User: Which surface of the target does this nanobody cover? The target is a clostridial pseudouridine-5'-phosphate glycosidase.

Target: MKYLIETALLTHGLRSLTNNYLLENWTLPEALIAWIYKGEIKIGTITKYLSFRTEAQSAIRIDCSILENALKNGVSGALTASGTMAVCKKLGIPAAVTCGMGGIGEIKGEELCPDLPALAEIPIILISTGPKDMLERKATVSWLTSHGVQVIGANRGFCTGYLFHGEPVKLQGVLRSAGCRTKAGMPEGELCPPLLIINEIPEKLRVSDRQILTEAIIEGKRAEQEGRYYHPAANGKIDEMTNGYSSEIQLASLLDNARLAGQIESSR

Starting nanobody: EVQLVESGGGLVQAGESLRLSCAASGSDAPALLSGWYRQPPGKQREGVAAIYIFDYTDYAESVKGRFAISKANAKNTVYLQMNSLRPEDTAVYYCKVSVLRRFYWGQGTQVTVSS

Structure prediction before any mutation:
Amino acid sequence: MKYLIETALLTHGLRSLTNNYLLENWTLPEALIAWIYKGEIKIGTITKYLSFRTEAQSAIRIDCSILENALKNGVSGALTASGTMAVCKKLGIPAAVTCGMGGIGEIKGEELCPDLPALAEIPIILISTGPKDMLERKATVSWLTSHGVQVIGANRGFCTGYLFHGEPVKLQGVLRSAGCRTKAGMPEGELCPPLLIINEIPEKLRVSDRQILTEAIIEGKRAEQEGRYYHPAANGKIDEMTNGYSSEIQLASLLDNARLAGQIESSR
Amino acid sequence: EVQLVESGGGLVQAGESLRLSCAASGSDAPALLSGWYRQPPGKQREGVAAIYIFDYTDYAESVKGRFAISKANAKNTVYLQMNSLRPEDTAVYYCKVSVLRRFYWGQGTQVTVSS
Repeated sequence: MKYLIETALLTHGLRSLTNNYLLENWTLPEALIAWIYKGEIKIGTITKYLSFRTEAQSAIRIDCSILENALKNGVSGALTASGTMAVCKKLGIPAAVTCGMGGIGEIKGEELCPDLPALAEIPIILISTGPKDMLERKATVSWLTSHGVQVIGANRGFCTGYLFHGEPVKLQGVLRSAGCRTKAGMPEGELCPPLLIINEIPEKLRVSDRQILTEAIIEGKRAEQEGRYYHPAANGKIDEMTNGYSSEIQLASLLDNARLAGQIESSR
Repeated sequence: EVQLVESGGGLVQAGESLRLSCAASGSDAPALLSGWYRQPPGKQREGVAAIYIFDYTDYAESVKGRFAISKANAKNTVYLQMNSLRPEDTAVYYCKVSVLRRFYWGQGTQVTVSS
């Protein structure tokens, strides 16, 4: 077991995709997914997770800051990237997989998303598609590097956006080499946790109409005012305005990140 | 509404090749997943090959090294190149596409491989 896939996207972000659609398009049948059920850490393949998903639309999002209380108090919920990293730490798992990650931005109660301090404090590899488009991408990368996190690109030395196009931010490097080969026992040039690997959506598959992002930001802020989560609401607006396309691309990106994680050798 | 039209089936001798095509109409969105399935006589439908929107491919063990799936995005078409055909490859071949939260199936094209 080399990585765990987060559940916040699958549970709250991809609401327009049915369980059957997820199952039929799930390309990594052995990949392990993590969630919390009645105070217990659950790990399973897509079929086991989908039983939880059926009942979990109103379940809370569990980040690293509330994980211990959720375990103690018998709470159920979907793990965010930081929640998944905290579970990986507890279980000695070297990598976590997410799609869009949190960052620095005008998100109520998450102006500094817990994903960032969790990554700085946990010696783990996080594979992510990158910071979500409404966030301060340069500030997010700078915060991580200034707090001892190595930040590299899977294919390019730049972070250029998530679902949309944005101004490029230079990264510290590119994942070494052609084919992304695993290397057992290599001390130098090895991947050194804490590490963020940004594996972006191909530019030609991104959404070009930036008015959609503007509408998503409005809907995210509206959700906050109504006591709902920002990111699931923003994702829902983008999905609506792209007729489901943005949800399909995020699913493909999550699975591509998991595939990449499986190719990376675990160093001890 | 997306519609899928398969073509390229027929009768061939063992060891020969065929190329199947699946043309999609009714949507400009790229497919999340495109694939080929086959139903041999008297048997259940089985997966043959798949190509993902990020261009990864997967194959059934029985066809690896002989079959190749590809796509031409500009033509909204998915191809299955079938080389070194065997009598056990005889089946009706179906195209399946996942796009815009829906599954679509072609009507099928017959491939018959004689010994």

Advisor: A mostly helical patch, flanked by loops. The structures here are computer models, and every binding outcome is a prediction drawn from them. Numbering runs sequentially along each chain, without an antibody scheme.

The binder's CDR1 and CDR3 meet the target's Y21, N25 and E248, with CDR3 also reaching D239. CDR2 covers the target's P202, L205, I249 and A252. Each step is compared with the baseline, the best design so far.

User: With F54I, is binding tightened or loosened?

Advisor: Seemingly neither, in the prediction, so the baseline stays. In CDR2, isoleucine gives up the ring's contacts with the target's I201, L205 and S253, keeps P202, A252 and D256, and adds I249. A smaller hydrophobic side chain appears sufficient.

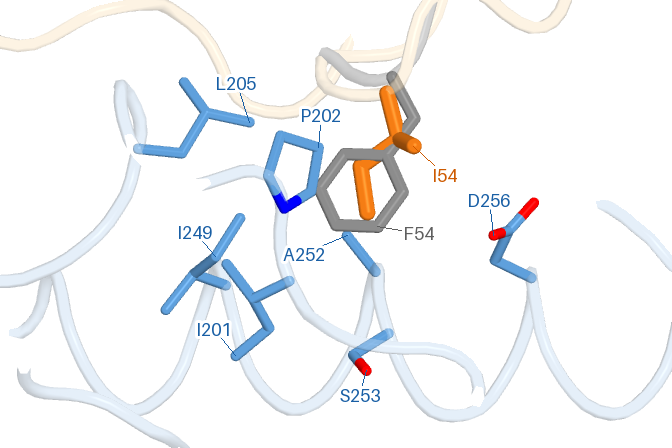
F54I near the target's P202, I249 and A252, with the old side chain gray, the new one orange and target residues blue. The close-ups each come from a single predicted structure, whose polar contacts are dashed; only those that persist from model to model count as bonds in the text.

User: Is L32V+L33I+L100I+F103V something I'd regret ordering?

Advisor: Probably; predicted binding gets much worse. The binder's residue 32 loses the target's Y21, N25 and A252, and residue 103 loses E24, while 33 and 100 keep their contacts. CDR3 also loses V99's backbone hydrogen bond to Y21 and R101's salt bridge to D239. No single mutation can be blamed.

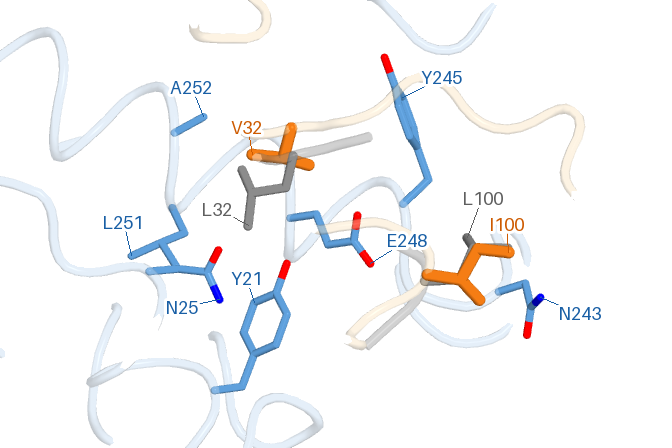
L32V and L100I beside the target's Y21, N25 and E248.

User: Is I53G+Y56F+R101N+R102P an upgrade or a downgrade?

Advisor: A large predicted downgrade, with no reliable placement on the target. The mutations remove the side chain that meets the target's L205 and I249, the hydroxyl that can bond to D256, and the charge paired with D239. Proline may also distort CDR3.

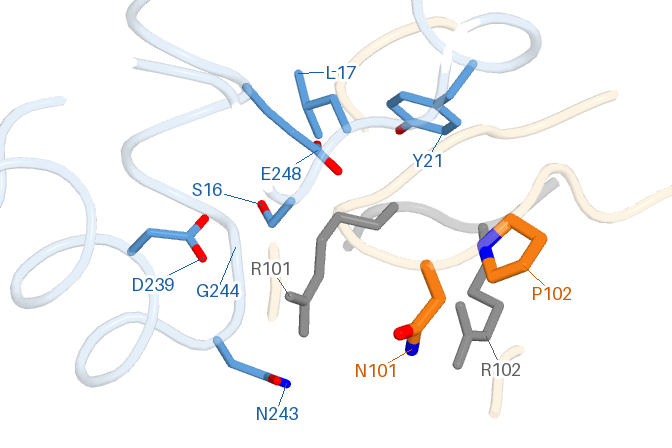
R101N and R102P laid onto the baseline's pose, near the target's Y21, D239 and N243.

User: Assess whether L33K is likely to gain or lose affinity.

Advisor: Likely to gain predicted affinity, and it becomes the baseline. In CDR1, leucine rests against the target's N25, whereas lysine hydrogen-bonds to the backbone of E24. A long hydrogen-bond donor seems to suit this polar spot, though several neighbouring contacts shift too.

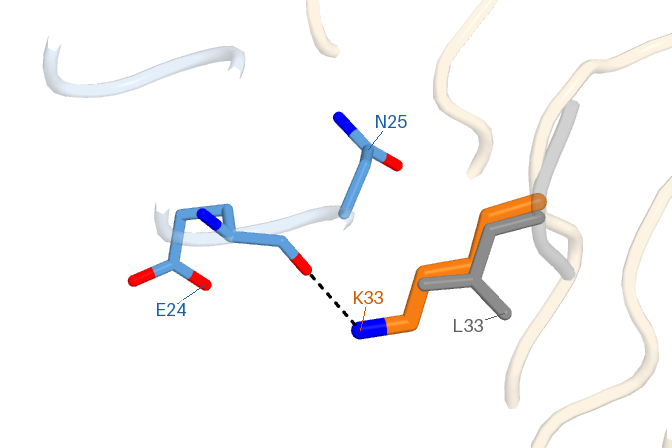
L33K beside the target's E24 and N25.

User: Help me understand how A29Y+F54L+V99A+L100E affects recognition.

Advisor: Predicted recognition improves, and all four mutations join K33 in the baseline. Tyrosine 29 lies against the target's T242 and Y245, where alanine only grazed Y245. Glutamate 100 adds a hydrogen bond to N243. Leucine 54 keeps P202, A252 and D256, and alanine 99 retains the backbone bond to Y21. The binder's I53 gains Y245 and I249, and R101 bonds to S16. The credit belongs to the group.

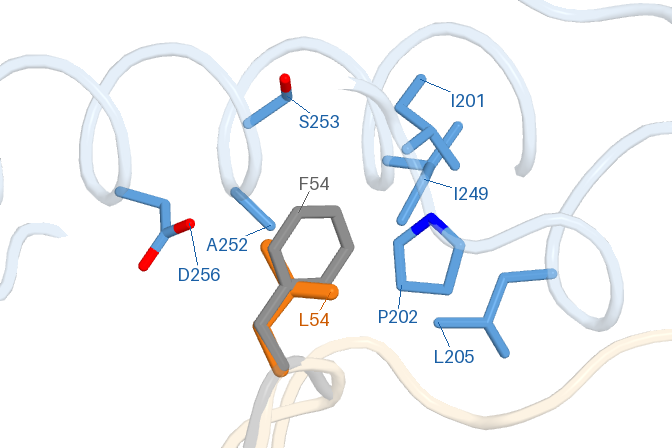
F54L near the target's P202, A252 and D256.

User: Does L54P+K96R+E100I+R102N improve or worsen binding?

Advisor: It worsens predicted binding sharply, and the model finds no convincing arrangement. Isoleucine cannot make glutamate's side-chain bond to the target's N243, and proline might bend CDR2, but these are guesses. The binder's K96 and R102 had little contact to lose.

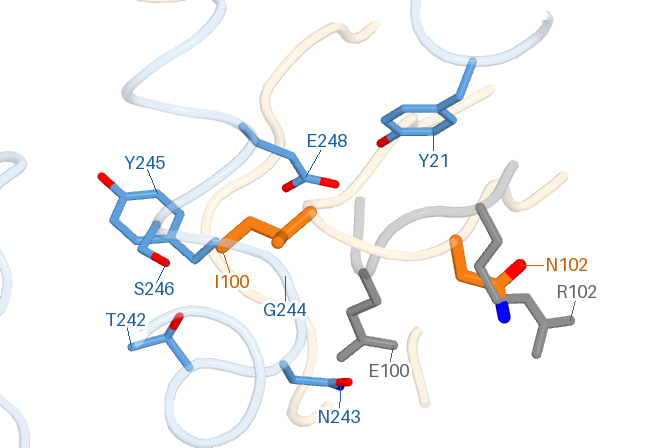
E100I and R102N laid onto the baseline's pose, near the target's Y21, N243 and E248.

User: Does Y29D tighten or loosen binding?

Advisor: Neither, by the look of the prediction; the baseline stays. Aspartate loses the target's T242 but still meets Y245, so the ring seems dispensable.

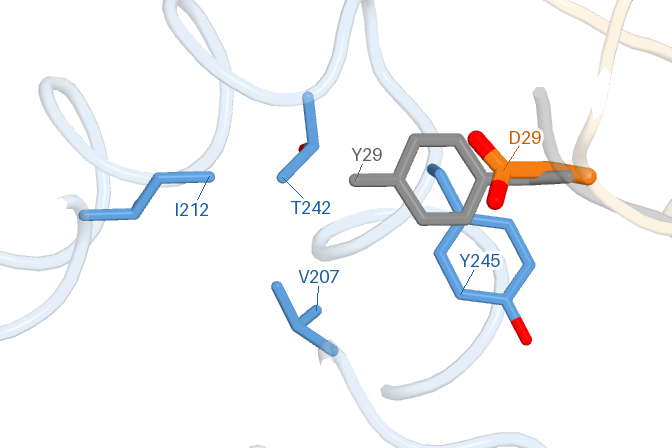
Y29D beside the target's T242 and Y245.

User: Would I regret ordering L32I+Y56T+R102S+F103L?

Advisor: Not really; predicted binding is about unchanged, as is the baseline. Isoleucine 32 trades the target's Y21 for L251 and A252, leucine 103 keeps Y21 and E24, and residue 102 remains peripheral. Threonine 56 loses T27 and R259, perhaps offset by a new salt bridge from the binder's K33 to E24.

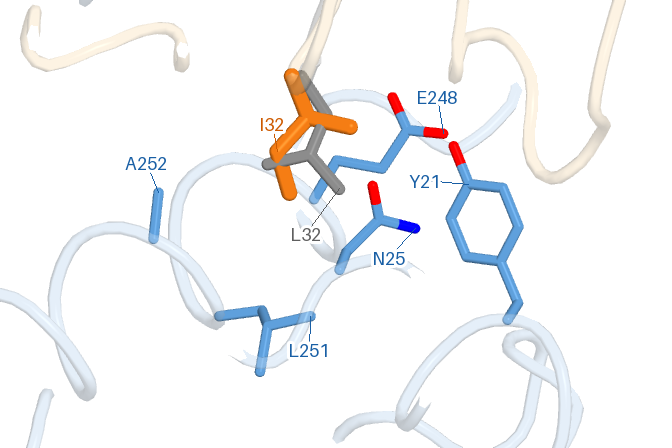
L32I among the target's Y21, N25, L251 and A252.

User: Is I53A+Y56L+S98Y+F103V an upgrade or a downgrade?

Advisor: A steep downgrade, as modelled. Alanine 53 largely withdraws from the target's L205, Y245 and I249. Tyrosine 98 loses serine's hydrogen bond to N25, leucine 56 loses R259, and valine 103 makes no lasting contact. With both CDR2 and CDR3 affected, the cause is unresolved.

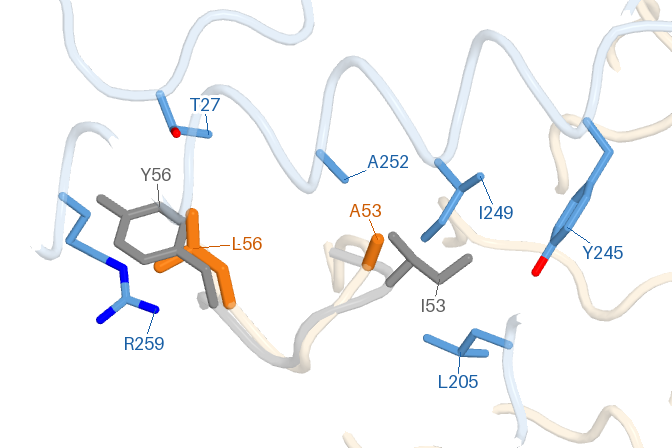
I53A and Y56L near the target's T27, L205, I249 and R259.

User: Is S98L alone likely to gain or lose affinity?

Advisor: Likely to lose a great deal, by prediction. Leucine still touches the target's Y21 but cannot hydrogen-bond to N25. The binder's K33 and A99 also lose their bonds to E24 and Y21. I infer that serine's small size and hydroxyl let both loops settle against this helix.

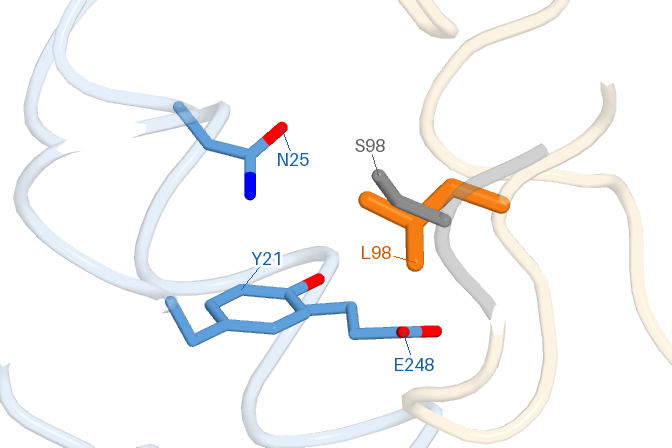
S98L beside the target's Y21 and N25.

User: What does Y29S+K33I+S98T+R102D do to recognition?

Advisor: Predicted recognition suffers badly. Isoleucine 33 replaces the bond to the target's E24 with contact at N25, and serine 29 loses T242; residue 102 stays marginal. Threonine 98 misses the N25 bond despite its hydroxyl, and the binder's A99 again loses its bond to Y21. The extra methyl may crowd the site, though this step cannot isolate that.

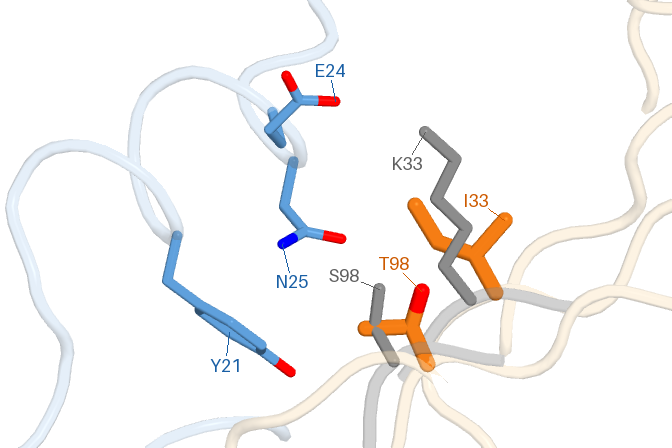
S98T and K33I near the target's Y21, E24 and N25.

User: Can you tell me whether L32F+E100R+R101N+F103S improves or worsens binding?

Advisor: It worsens predicted binding. Asparagine 101 bonds to the target's backbone at S16 and T18, but loses arginine's links to D239, N243 and E248. Phenylalanine 32 and serine 103 both leave Y21, and the binder's K33 and S98 lose their hydrogen bonds. Arginine 100 gains a salt bridge to E248, apparently too little compensation.

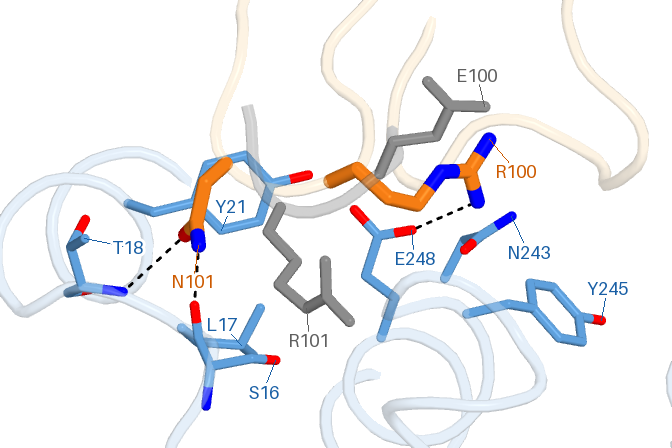
R101N and E100R near the target's S16, T18, N243 and E248.

User: With Y29F+Y52D+A99V+E100L, is binding tightened or loosened?

Advisor: Loosened, going by the model. Residues 29 and 99 keep their contacts, but aspartate 52 loses tyrosine's hold on the target's N25 and T27. Both leucine 100 and the binder's R101 lose hydrogen bonds to N243. Either region could account for the drop.

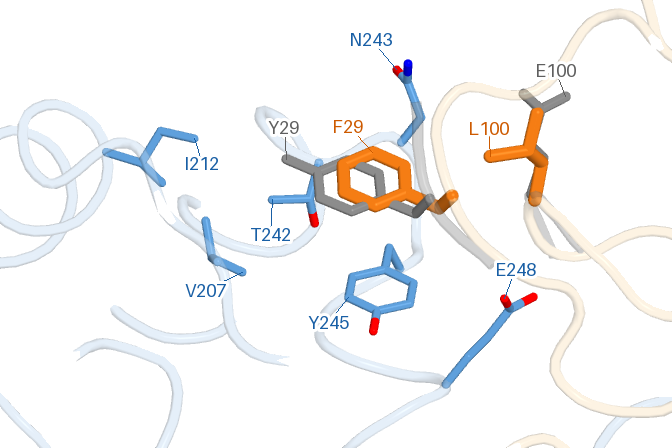
E100L and Y29F near the target's T242, N243 and Y245.

User: Is L32V by itself an order I'd regret?

Advisor: Not really; predicted binding holds, and the baseline stays. Valine loses the target's Y21 and N25 and keeps E248. That suggests L32V alone does not explain the earlier group's decline, although the baseline has since changed.

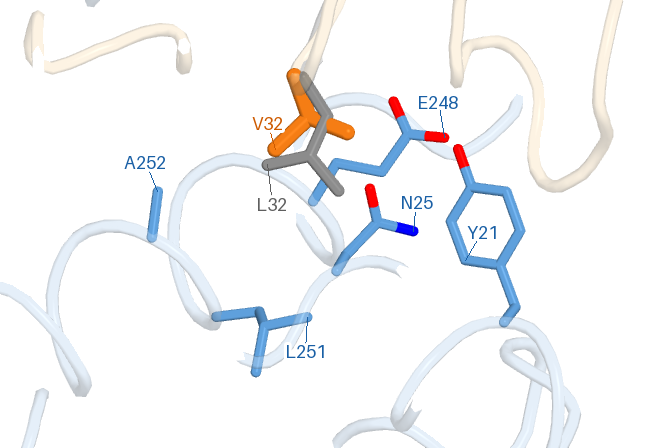
L32V near the target's Y21, N25 and E248.

User: Would Y29F+Y52I+I53Y+L54I be an upgrade or a downgrade?

Advisor: A major predicted downgrade. Tyrosine 53 spreads across the target's P202, L205, I249 and A252, but residue 54 keeps only P202, and 29 and 52 disengage. The binder's A99 loses its bond to Y21. The bulky ring may shift the whole binder, despite new bonds from its Y56 to D256 and R259.

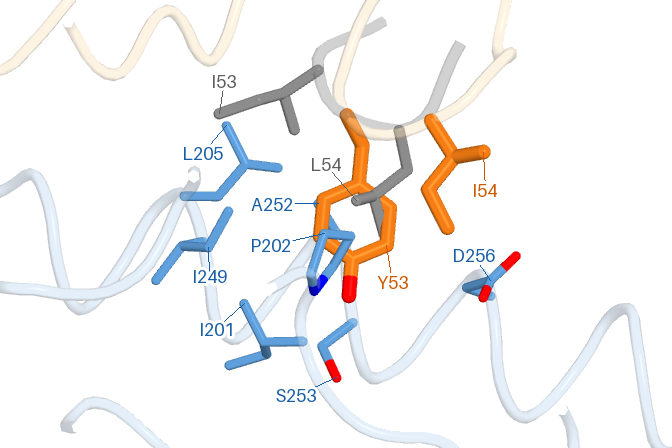
I53Y and L54I near the target's P202, L205, I249 and A252.

User: Should E100H gain or lose affinity?

Advisor: Likely neither; predicted affinity holds, so E100 stays. Histidine preserves the bonds to the target's N243 and E248 and adds one to N243's backbone. A negative charge seems unnecessary here.

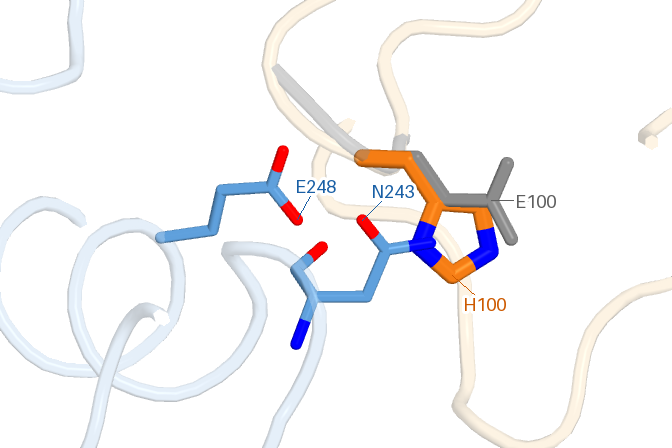
E100H beside the target's N243 and E248.

User: How does Y29S+Y52T+I53L+F103W affect recognition?

Advisor: Recognition suffers greatly in the prediction. Threonine 52 loses the target's N25 and only brushes T27, which the binder's Y56 also leaves. Serine 29 loses T242, leucine 53 trades Y245 for A252, and tryptophan 103 loses E24. These modest changes don't clearly explain so large a fall.

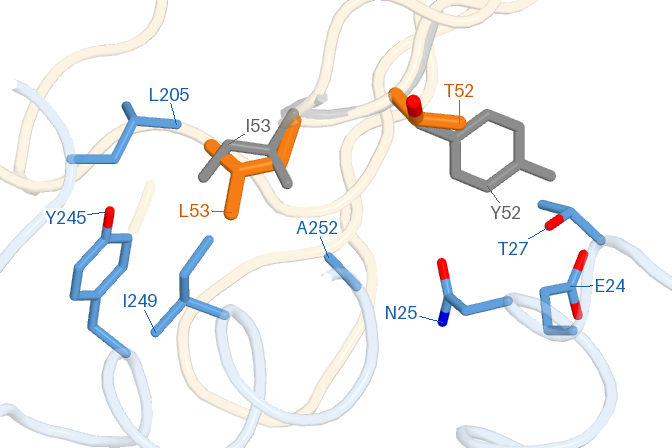
I53L and Y52T near the target's N25, T27, L205 and I249.

User: Which design comes out best, and what does this target want?

Advisor: The best is A29Y+L33K+F54L+V99A+L100E, predicted to bind far better than the start, with a confidently modelled interface.

Final nanobody: EVQLVESGGGLVQAGESLRLSCAASGSDYPALKSGWYRQPPGKQREGVAAIYILDYTDYAESVKGRFAISKANAKNTVYLQMNSLRPEDTAVYYCKVSAERRFYWGQGTQVTVSS

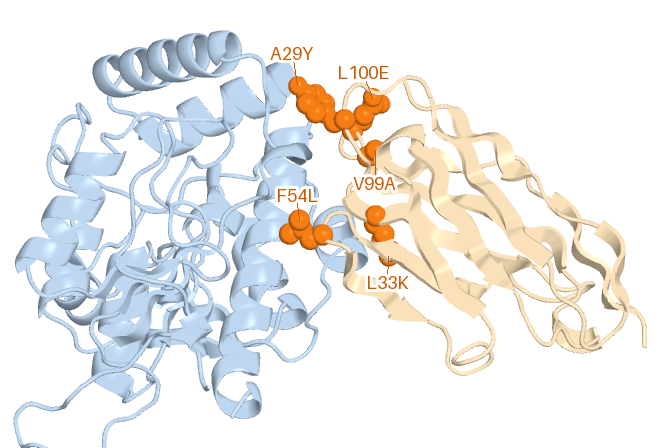
The final complex, with the target pale blue, the binder pale orange and the mutated side chains as orange spheres.

The predictions favor serine at binder position 98, bonding to the target's N25, and lysine at 33, reaching E24's backbone. Single mutations support both. Evidence from combinations also favors R101 paired with D239, a hydrogen-bonding residue at 100 facing N243, and a preserved backbone bond from 99 to Y21.

In CDR2, they favor tyrosine at 52 against N25 and T27, and isoleucine at 53 against L205, Y245 and I249, though neither was varied alone. Position 54 accepts a medium or large hydrophobic side chain, while 29 and 32 tolerate some variation. The clearest thing to avoid is bulk at 98, and the predictions also counsel caution with shortening 52 or 101, reshaping 53, or putting proline into these loops.